Client: The target is an RlmF-related methyltransferase from Vibrio.

Target sequence: GGQKSELWCPGGEAAFIMKMARESQLFATQVLWFTTLISKKDNIDMVRSELGKLRAKQVEVVEMSQGQKVSRFLAWSFMDDEQRQEWIAL

Starting minibinder: NNVLNELMHAFNAELLRQSGEKTDDKKLEKKIKKVRYRMFKIIDKVVKKGGKDVEEEVKEFEKLAKELKKLAEKKEKILNQ

This is the structural model for those sequences.
């Protein structure tokens, strides 16, 4: 199950996402898109910069609305669109 | 909404955790690979649409996420024998 009692982590949301981004690099050719929730708008620029340093080829912030609530996730890929289309065609 | 985003996050975290560990059950591994493949195609569509008009993608992703959870639980039991 999920971690319901996630403690206040040093660095908070940004530190969590930065760690995930660094770990994702190990699976760059195996995973089409990495995704994570991102709740704080201020963290977006920091994480985009880190993903650029990690050589992600595409980073997207996707906002989805259902009713009056907006949710936001960050998606990144180490493949460009042509590479992803080749992967999907298999 | 929050449910889809949580499922996508959990899916991605599970991918990172399981990438190097496989069972001898080739049929199970093939099923997991097929479900993951379909879920990736949905994520790609959602990203390309910028999260707009994705009600059908959300429903299909949720269905696949439930299926993947069942397969992952079966895999976990085998790995913990």

Consultant: All structures and effects on binding here are predictions rather than measurements, and may be mistaken.

Client: The first step makes the binder swaps L4V and L16S. In helix 1, Leu4 rests on target Met64 and Leu16 on target Met20. What happens?

Consultant: The modelled interaction holds about level, so the starting design stays. Val4 keeps target Met64 and adds Ser71, while Ser16 has no lasting contact. Neither leucine seems essential.

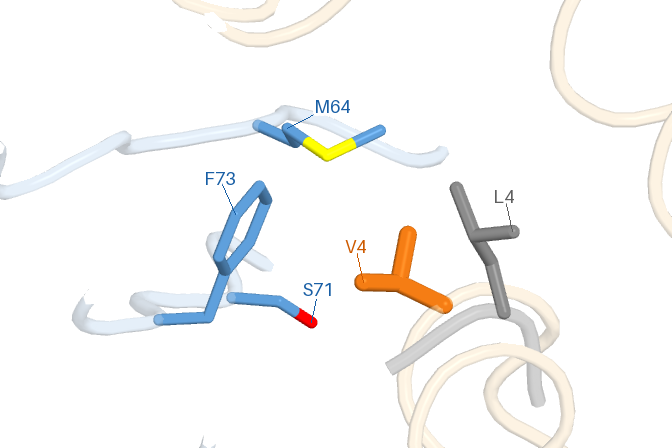
L4V beside target Met64, Ser71 and Phe73, with the old side chain gray, the new one orange and target residues blue. Throughout, dashed lines are the polar contacts of just the one model drawn; the description keeps to bonds found in a majority of the models.

Client: What about H9T and G50I? His9 grazes target Leu37, and Gly50, in a loop, brushes target Val62 and Glu63.

Consultant: That variant is far less likely to bind, by the model. It has no reliable placement, so contacts cannot explain the loss. The loop may need glycine's flexibility, but either swap could be responsible.

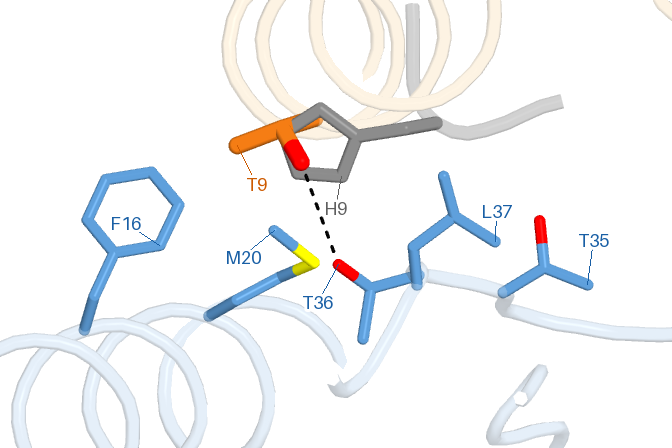
H9T with target Phe16, Thr35 and Leu37.

Client: And N5S with V47E? Asn5 touches target Leu37 and hydrogen-bonds to Ser71. Val47, in helix 2, lies against target Trp33 and Glu60.

Consultant: The modelled interaction gets much weaker, and the binder's position is uncertain. Glu47 would put a negative charge beside target Glu60, a plausible cause, though Ser5 may contribute.

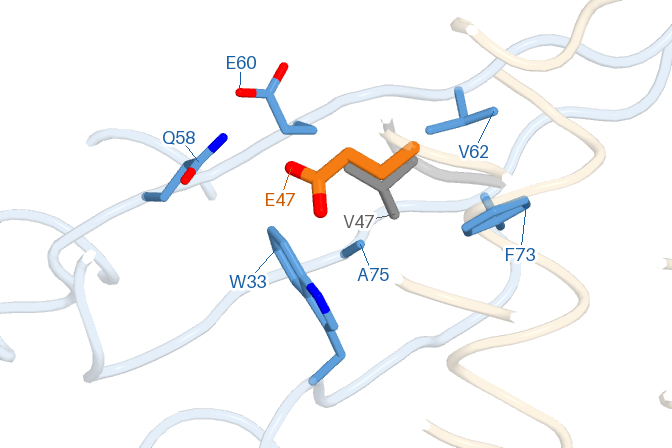
V47E laid onto the earlier design's pose, near target Trp33, Glu60 and Phe73.

Client: Next come L16V and D44P. Leu16 touches target Met20, while Asp44 hydrogen-bonds to target Trp33 and forms a salt bridge with Arg84.

Consultant: Binding becomes far less likely, by the model, with no dependable pose. Proline can make neither of those bonds and tends to disrupt helices, so it is the likelier culprit.

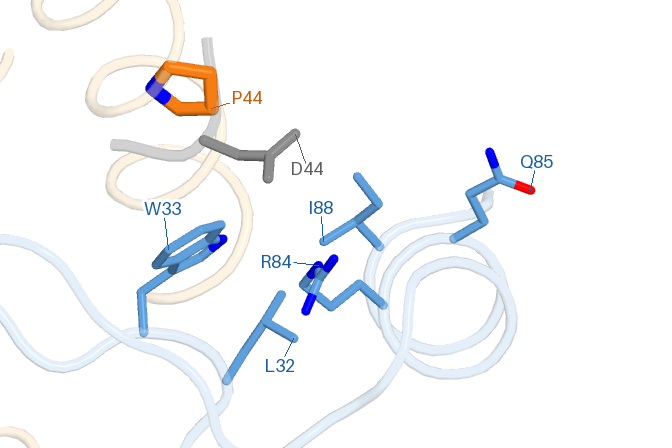
D44P with target Trp33, Arg84 and Ile88.

Client: Suppose those same residues, facing target Met20, Trp33 and Arg84, take L16Y and D44E instead?

Consultant: The modelled interaction gets weaker, and no clear arrangement emerges. Glutamate keeps the charge, so perhaps its extra length fits poorly, or tyrosine is too bulky at binder position 16.

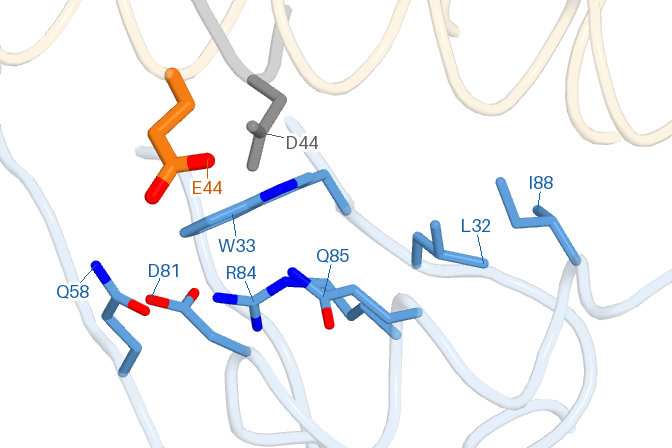
D44E among target Trp33, Asp81 and Arg84.

Client: How do Y37F and F40R fare? Tyr37 lies on target Trp87 and Ile88, hydrogen-bonding to the latter's backbone. Phe40 covers target Val31, Leu32 and Trp87.

Consultant: By the model, this binder is much less likely to bind, and it cannot be placed with confidence. Burying arginine's charge in that greasy patch may be costly, although this step cannot separate that from losing the tyrosine hydroxyl.

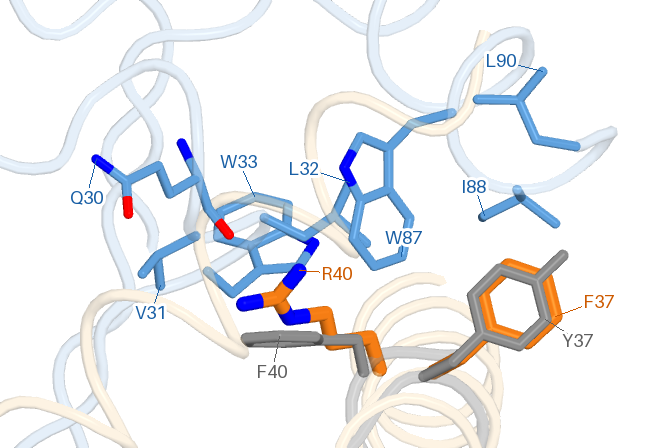
F40R and Y37F laid onto the earlier design's pose, by target Val31, Leu32, Trp87 and Ile88.

Client: What of L16A and K69E? Leu16 meets target Met20, and the binder's Lys69, in helix 3, has no regular partner on the target.

Consultant: The modelled interaction is essentially unchanged. Neither new residue holds a target contact, which again suggests that Leu16's packing is dispensable.

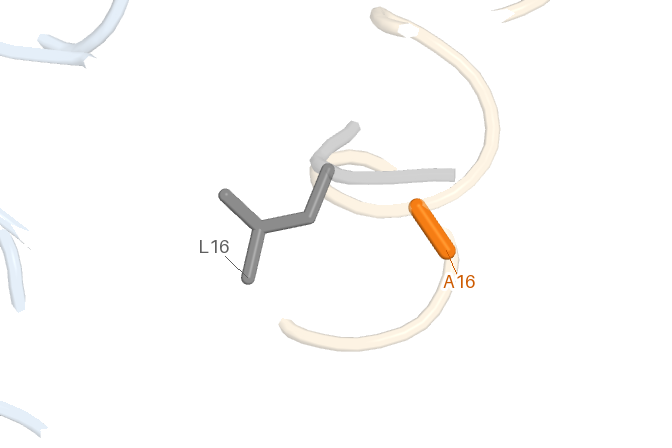
L16A, with the old binder laid onto the new pose and no target residue close enough to draw.

Client: Then N2H and F40V? Asn2 skims target Ser71, and Phe40 sits on target Val31, Leu32 and Trp87.

Consultant: The variant is about as likely to bind, by the model. His2 has no stable contact, while Val40 reaches target Leu32, Trp33 and Trp87. An aromatic ring appears unnecessary there.

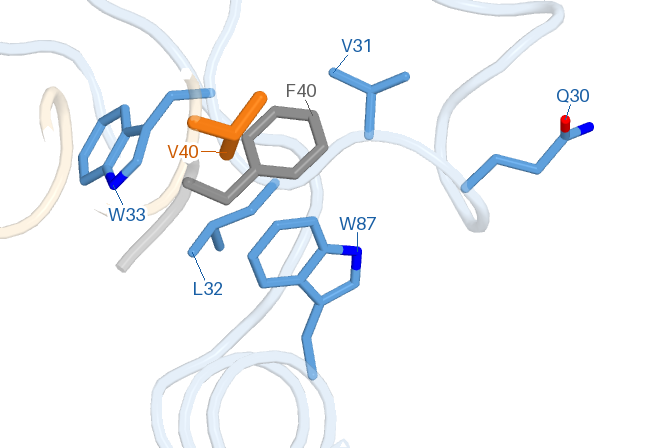
F40V against target Leu32, Trp33 and Trp87.

Client: How about L15I and I43V? Leu15 contacts target Val31, and Ile43 spans target Trp33 and Thr35.

Consultant: There is little change in the modelled interaction, so the start remains the best design so far. Ile15 keeps target Val31, and Val43 keeps target Trp33 but loses Thr35. These similar hydrophobic residues probably preserve enough packing.

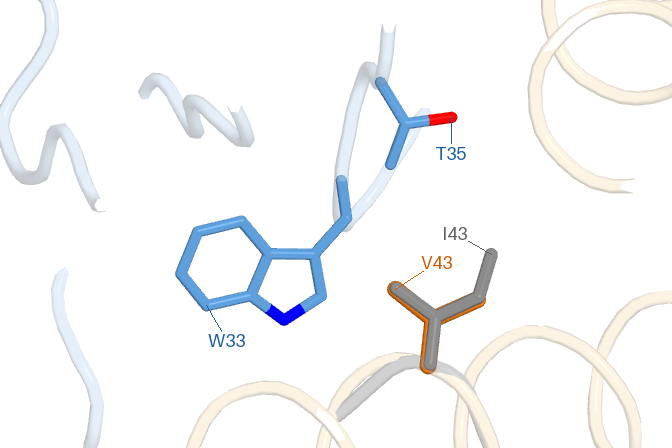
I43V beside target Trp33 and Thr35.

Client: The next step pairs S19L with Y37F. Ser19 lies against target Phe27, and Tyr37 has its ring on target Trp87 and Ile88, plus that backbone hydrogen bond.

Consultant: The modelled interaction gets stronger, and both swaps carry forward. Leu19 meets target Phe27, plausibly a better match for an aromatic ring than polar serine. Phe37 keeps the packing without the hydrogen bond. Neither swap earns sole credit, but Arg40 now looks the likelier problem in the earlier pairing.

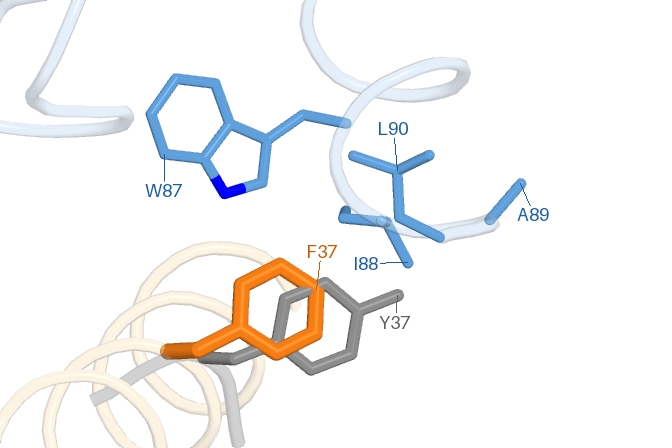
Y37F with target Trp87, Ile88 and Leu90.

Client: On that design, what do H9K and N12I do? His9 now touches target Phe16 and Leu37. Asn12 meets target Met20 and Thr35, hydrogen-bonding to the Thr35 backbone.

Consultant: Binding is about equally likely, by the model, and neither swap is kept. Both new side chains only brush the target. The contacts do not explain why losing that bond and packing costs so little.

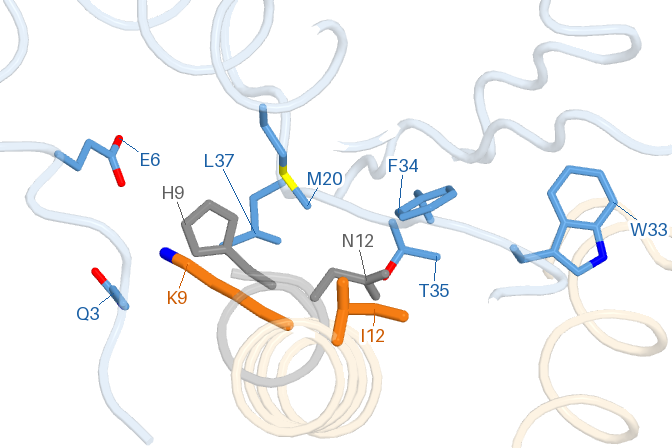
N12I and H9K near target Met20, Thr35 and Leu37.

Client: And N5I with F40N? Asn5 touches target Leu37 and bonds to Ser71, while Phe40 here rests on target Val31 and Leu32.

Consultant: The modelled interaction gets much stronger, making this the best design so far. Ile5 nestles among target Leu37, Met64, Ser71, Arg72 and Phe73. Asn40 hydrogen-bonds to the backbone of target Leu32 and Trp33, and lies against Trp33 and Trp87. Isoleucine probably fills a largely hydrophobic patch on the strands while the amide satisfies exposed backbone groups, though their separate shares are unknown.

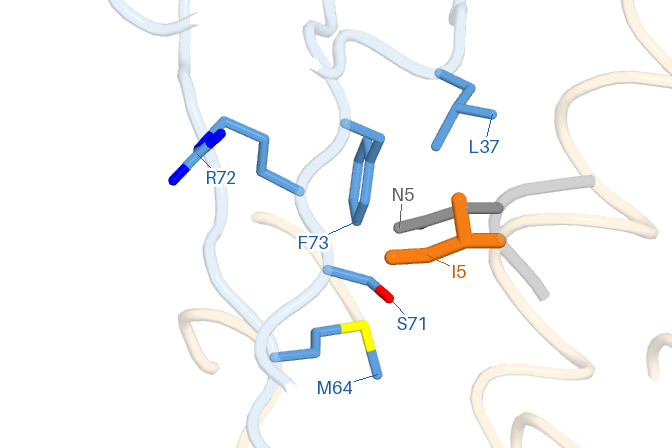
N5I among target Leu37, Met64, Ser71, Arg72 and Phe73.

Client: What follows from I5W and D44F? Ile5 occupies that patch, and Asp44 bonds to target Trp33 and Arg84.

Consultant: The design becomes far less likely to bind, by the model, and has no trustworthy pose. Phenylalanine cannot supply aspartate's hydrogen bond or salt bridge, and tryptophan may be too large for the patch.

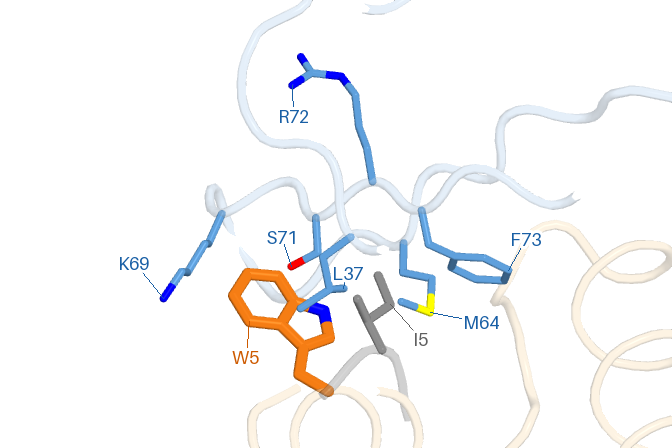
I5W with target Leu37, Met64, Lys69 and Phe73.

Client: What if I5W, at the same patch, comes with G51Y? The binder's loop residue Gly51 only grazes target Val62 and Met64.

Consultant: The modelled interaction gets weaker. Trp5 retains target Leu37 and Met64 but loses Ser71, Arg72 and Phe73, while Tyr51 leans on target Met64. Tryptophan seems to fit less well than isoleucine, and the milder loss hints that Phe44 added harm in the previous step.

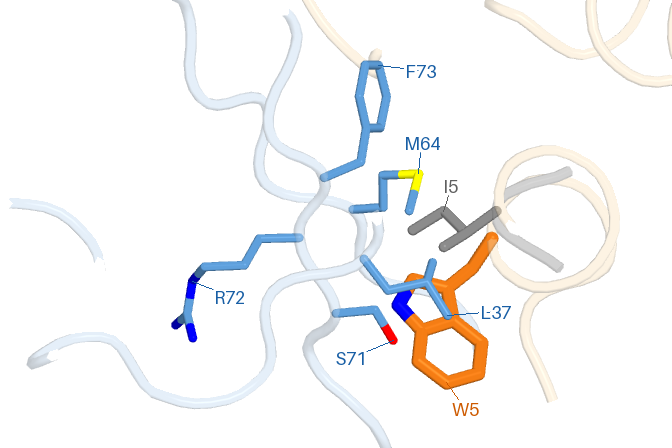
I5W beside target Leu37, Met64, Ser71 and Phe73.

Client: How about N2L and V46A? Asn2 lightly touches target Met64, Gln66 and Ser71, and Val46 sits against target Phe73.

Consultant: By the model, that version is less likely to bind. Leu2 gains packing with target Lys69 and Ser71, but Ala46 loses hold of the target. Uncovering target Phe73 may cost more than the leucine returns.

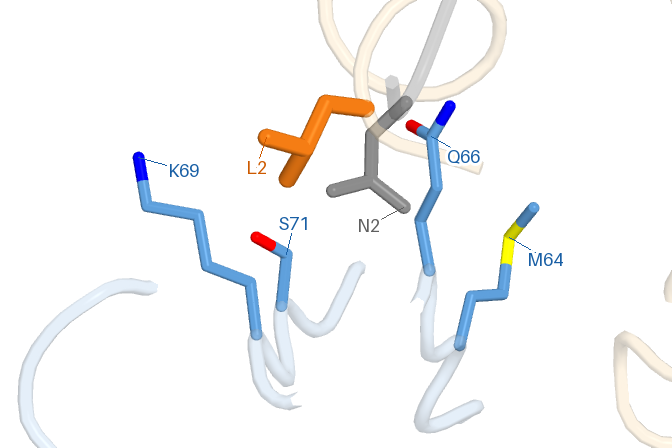
N2L near target Met64, Gln66, Lys69 and Ser71.

Client: Next are G20R and V47T. Gly20 skims target Phe27, and Val47 contacts target Trp33, Glu60 and Phe73.

Consultant: The pair makes the modelled interaction stronger, and both join the best design so far. Arg20 forms a salt bridge with target Glu23, and Thr47 stays on target Trp33 and Glu60. The charge pairing may help, as may a valine-sized polar residue beside the glutamate, but neither is tested alone.

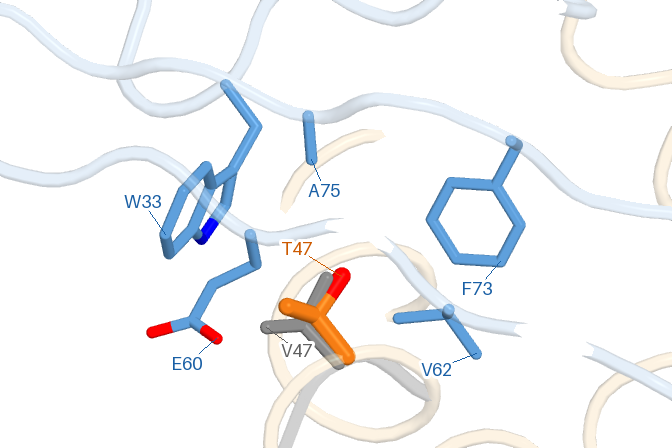
V47T with target Trp33, Glu60 and Phe73.

Client: What about E6K and T47E? Glu6 just reaches target Leu37, and Thr47 rests on target Trp33 and Glu60.

Consultant: Binding is far less likely, by the model, and the pose is unresolved. Both variants carrying Glu47 fare badly, which supports repulsion from target Glu60, although each includes another swap.

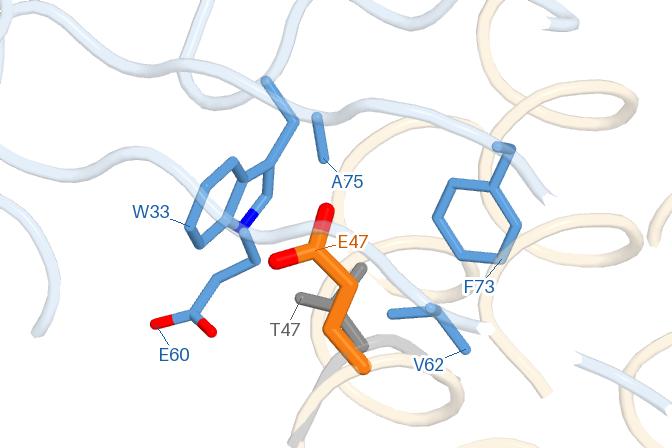
T47E laid onto the earlier design's pose, near target Trp33, Glu60 and Val62.

Client: And I5D with N40E? Ile5 fills the patch around target Leu37 and Phe73, while Asn40 bonds to the target's Trp33 backbone and touches Trp87.

Consultant: The modelled interaction gets far weaker. Asp5 touches target Leu37 and hydrogen-bonds to Ser71, but gives up Met64, Arg72 and Phe73. Glu40 meets target Val31 and Trp87 and bonds to the Leu32 backbone. Lost packing and partly buried charges probably both hurt.

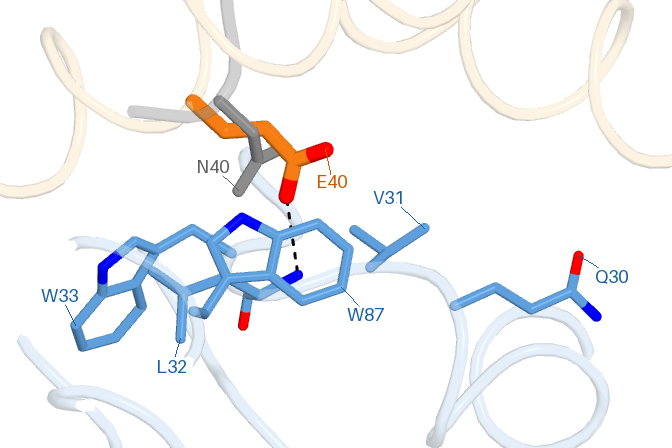
N40E beside target Val31, Leu32, Trp33 and Trp87.

Client: Which design comes out best overall?

Consultant: The one carrying N5I, S19L, G20R, Y37F, F40N and V47T. By the model, it is far more likely to bind than the start, and its interface is confidently predicted.

Its sequence: NNVLIELMHAFNAELLRQLREKTDDKKLEKKIKKVRFRMNKIIDKVTKKGGKDVEEEVKEFEKLAKELKKLAEKKEKILNQ

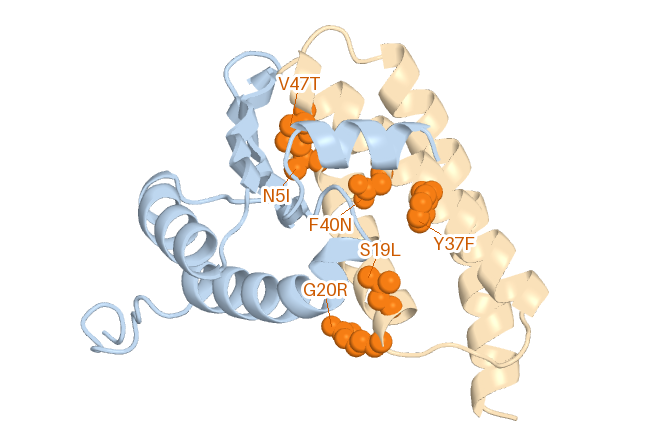
The whole final complex, with the target pale blue, the binder pale orange and side chains that differ from the start as orange spheres.

Client: So what does this target want from a binder?

Consultant: The swaps come in pairs, so individual preferences are inferences. On binder helix 1, the predictions favor isoleucine at 5 for the patch around target Leu37, Met64 and Phe73, leucine at 19 against target Phe27, and arginine at 20 opposite target Glu23. On helix 2, they favor an aromatic ring at 37 on target Trp87, asparagine at 40 for the target's Trp33 backbone, and aspartate at 44 for target Trp33 and Arg84. Valine at 46 covers target Phe73, and a small neutral residue such as threonine suits 47.

Binder positions 4, 15 and 43 tolerate similar hydrophobic residues, and 16 accepts small ones. The predictions argue against tryptophan or aspartate at 5, a charge at 40, replacing Asp44, shrinking Val46, and glutamate at 47.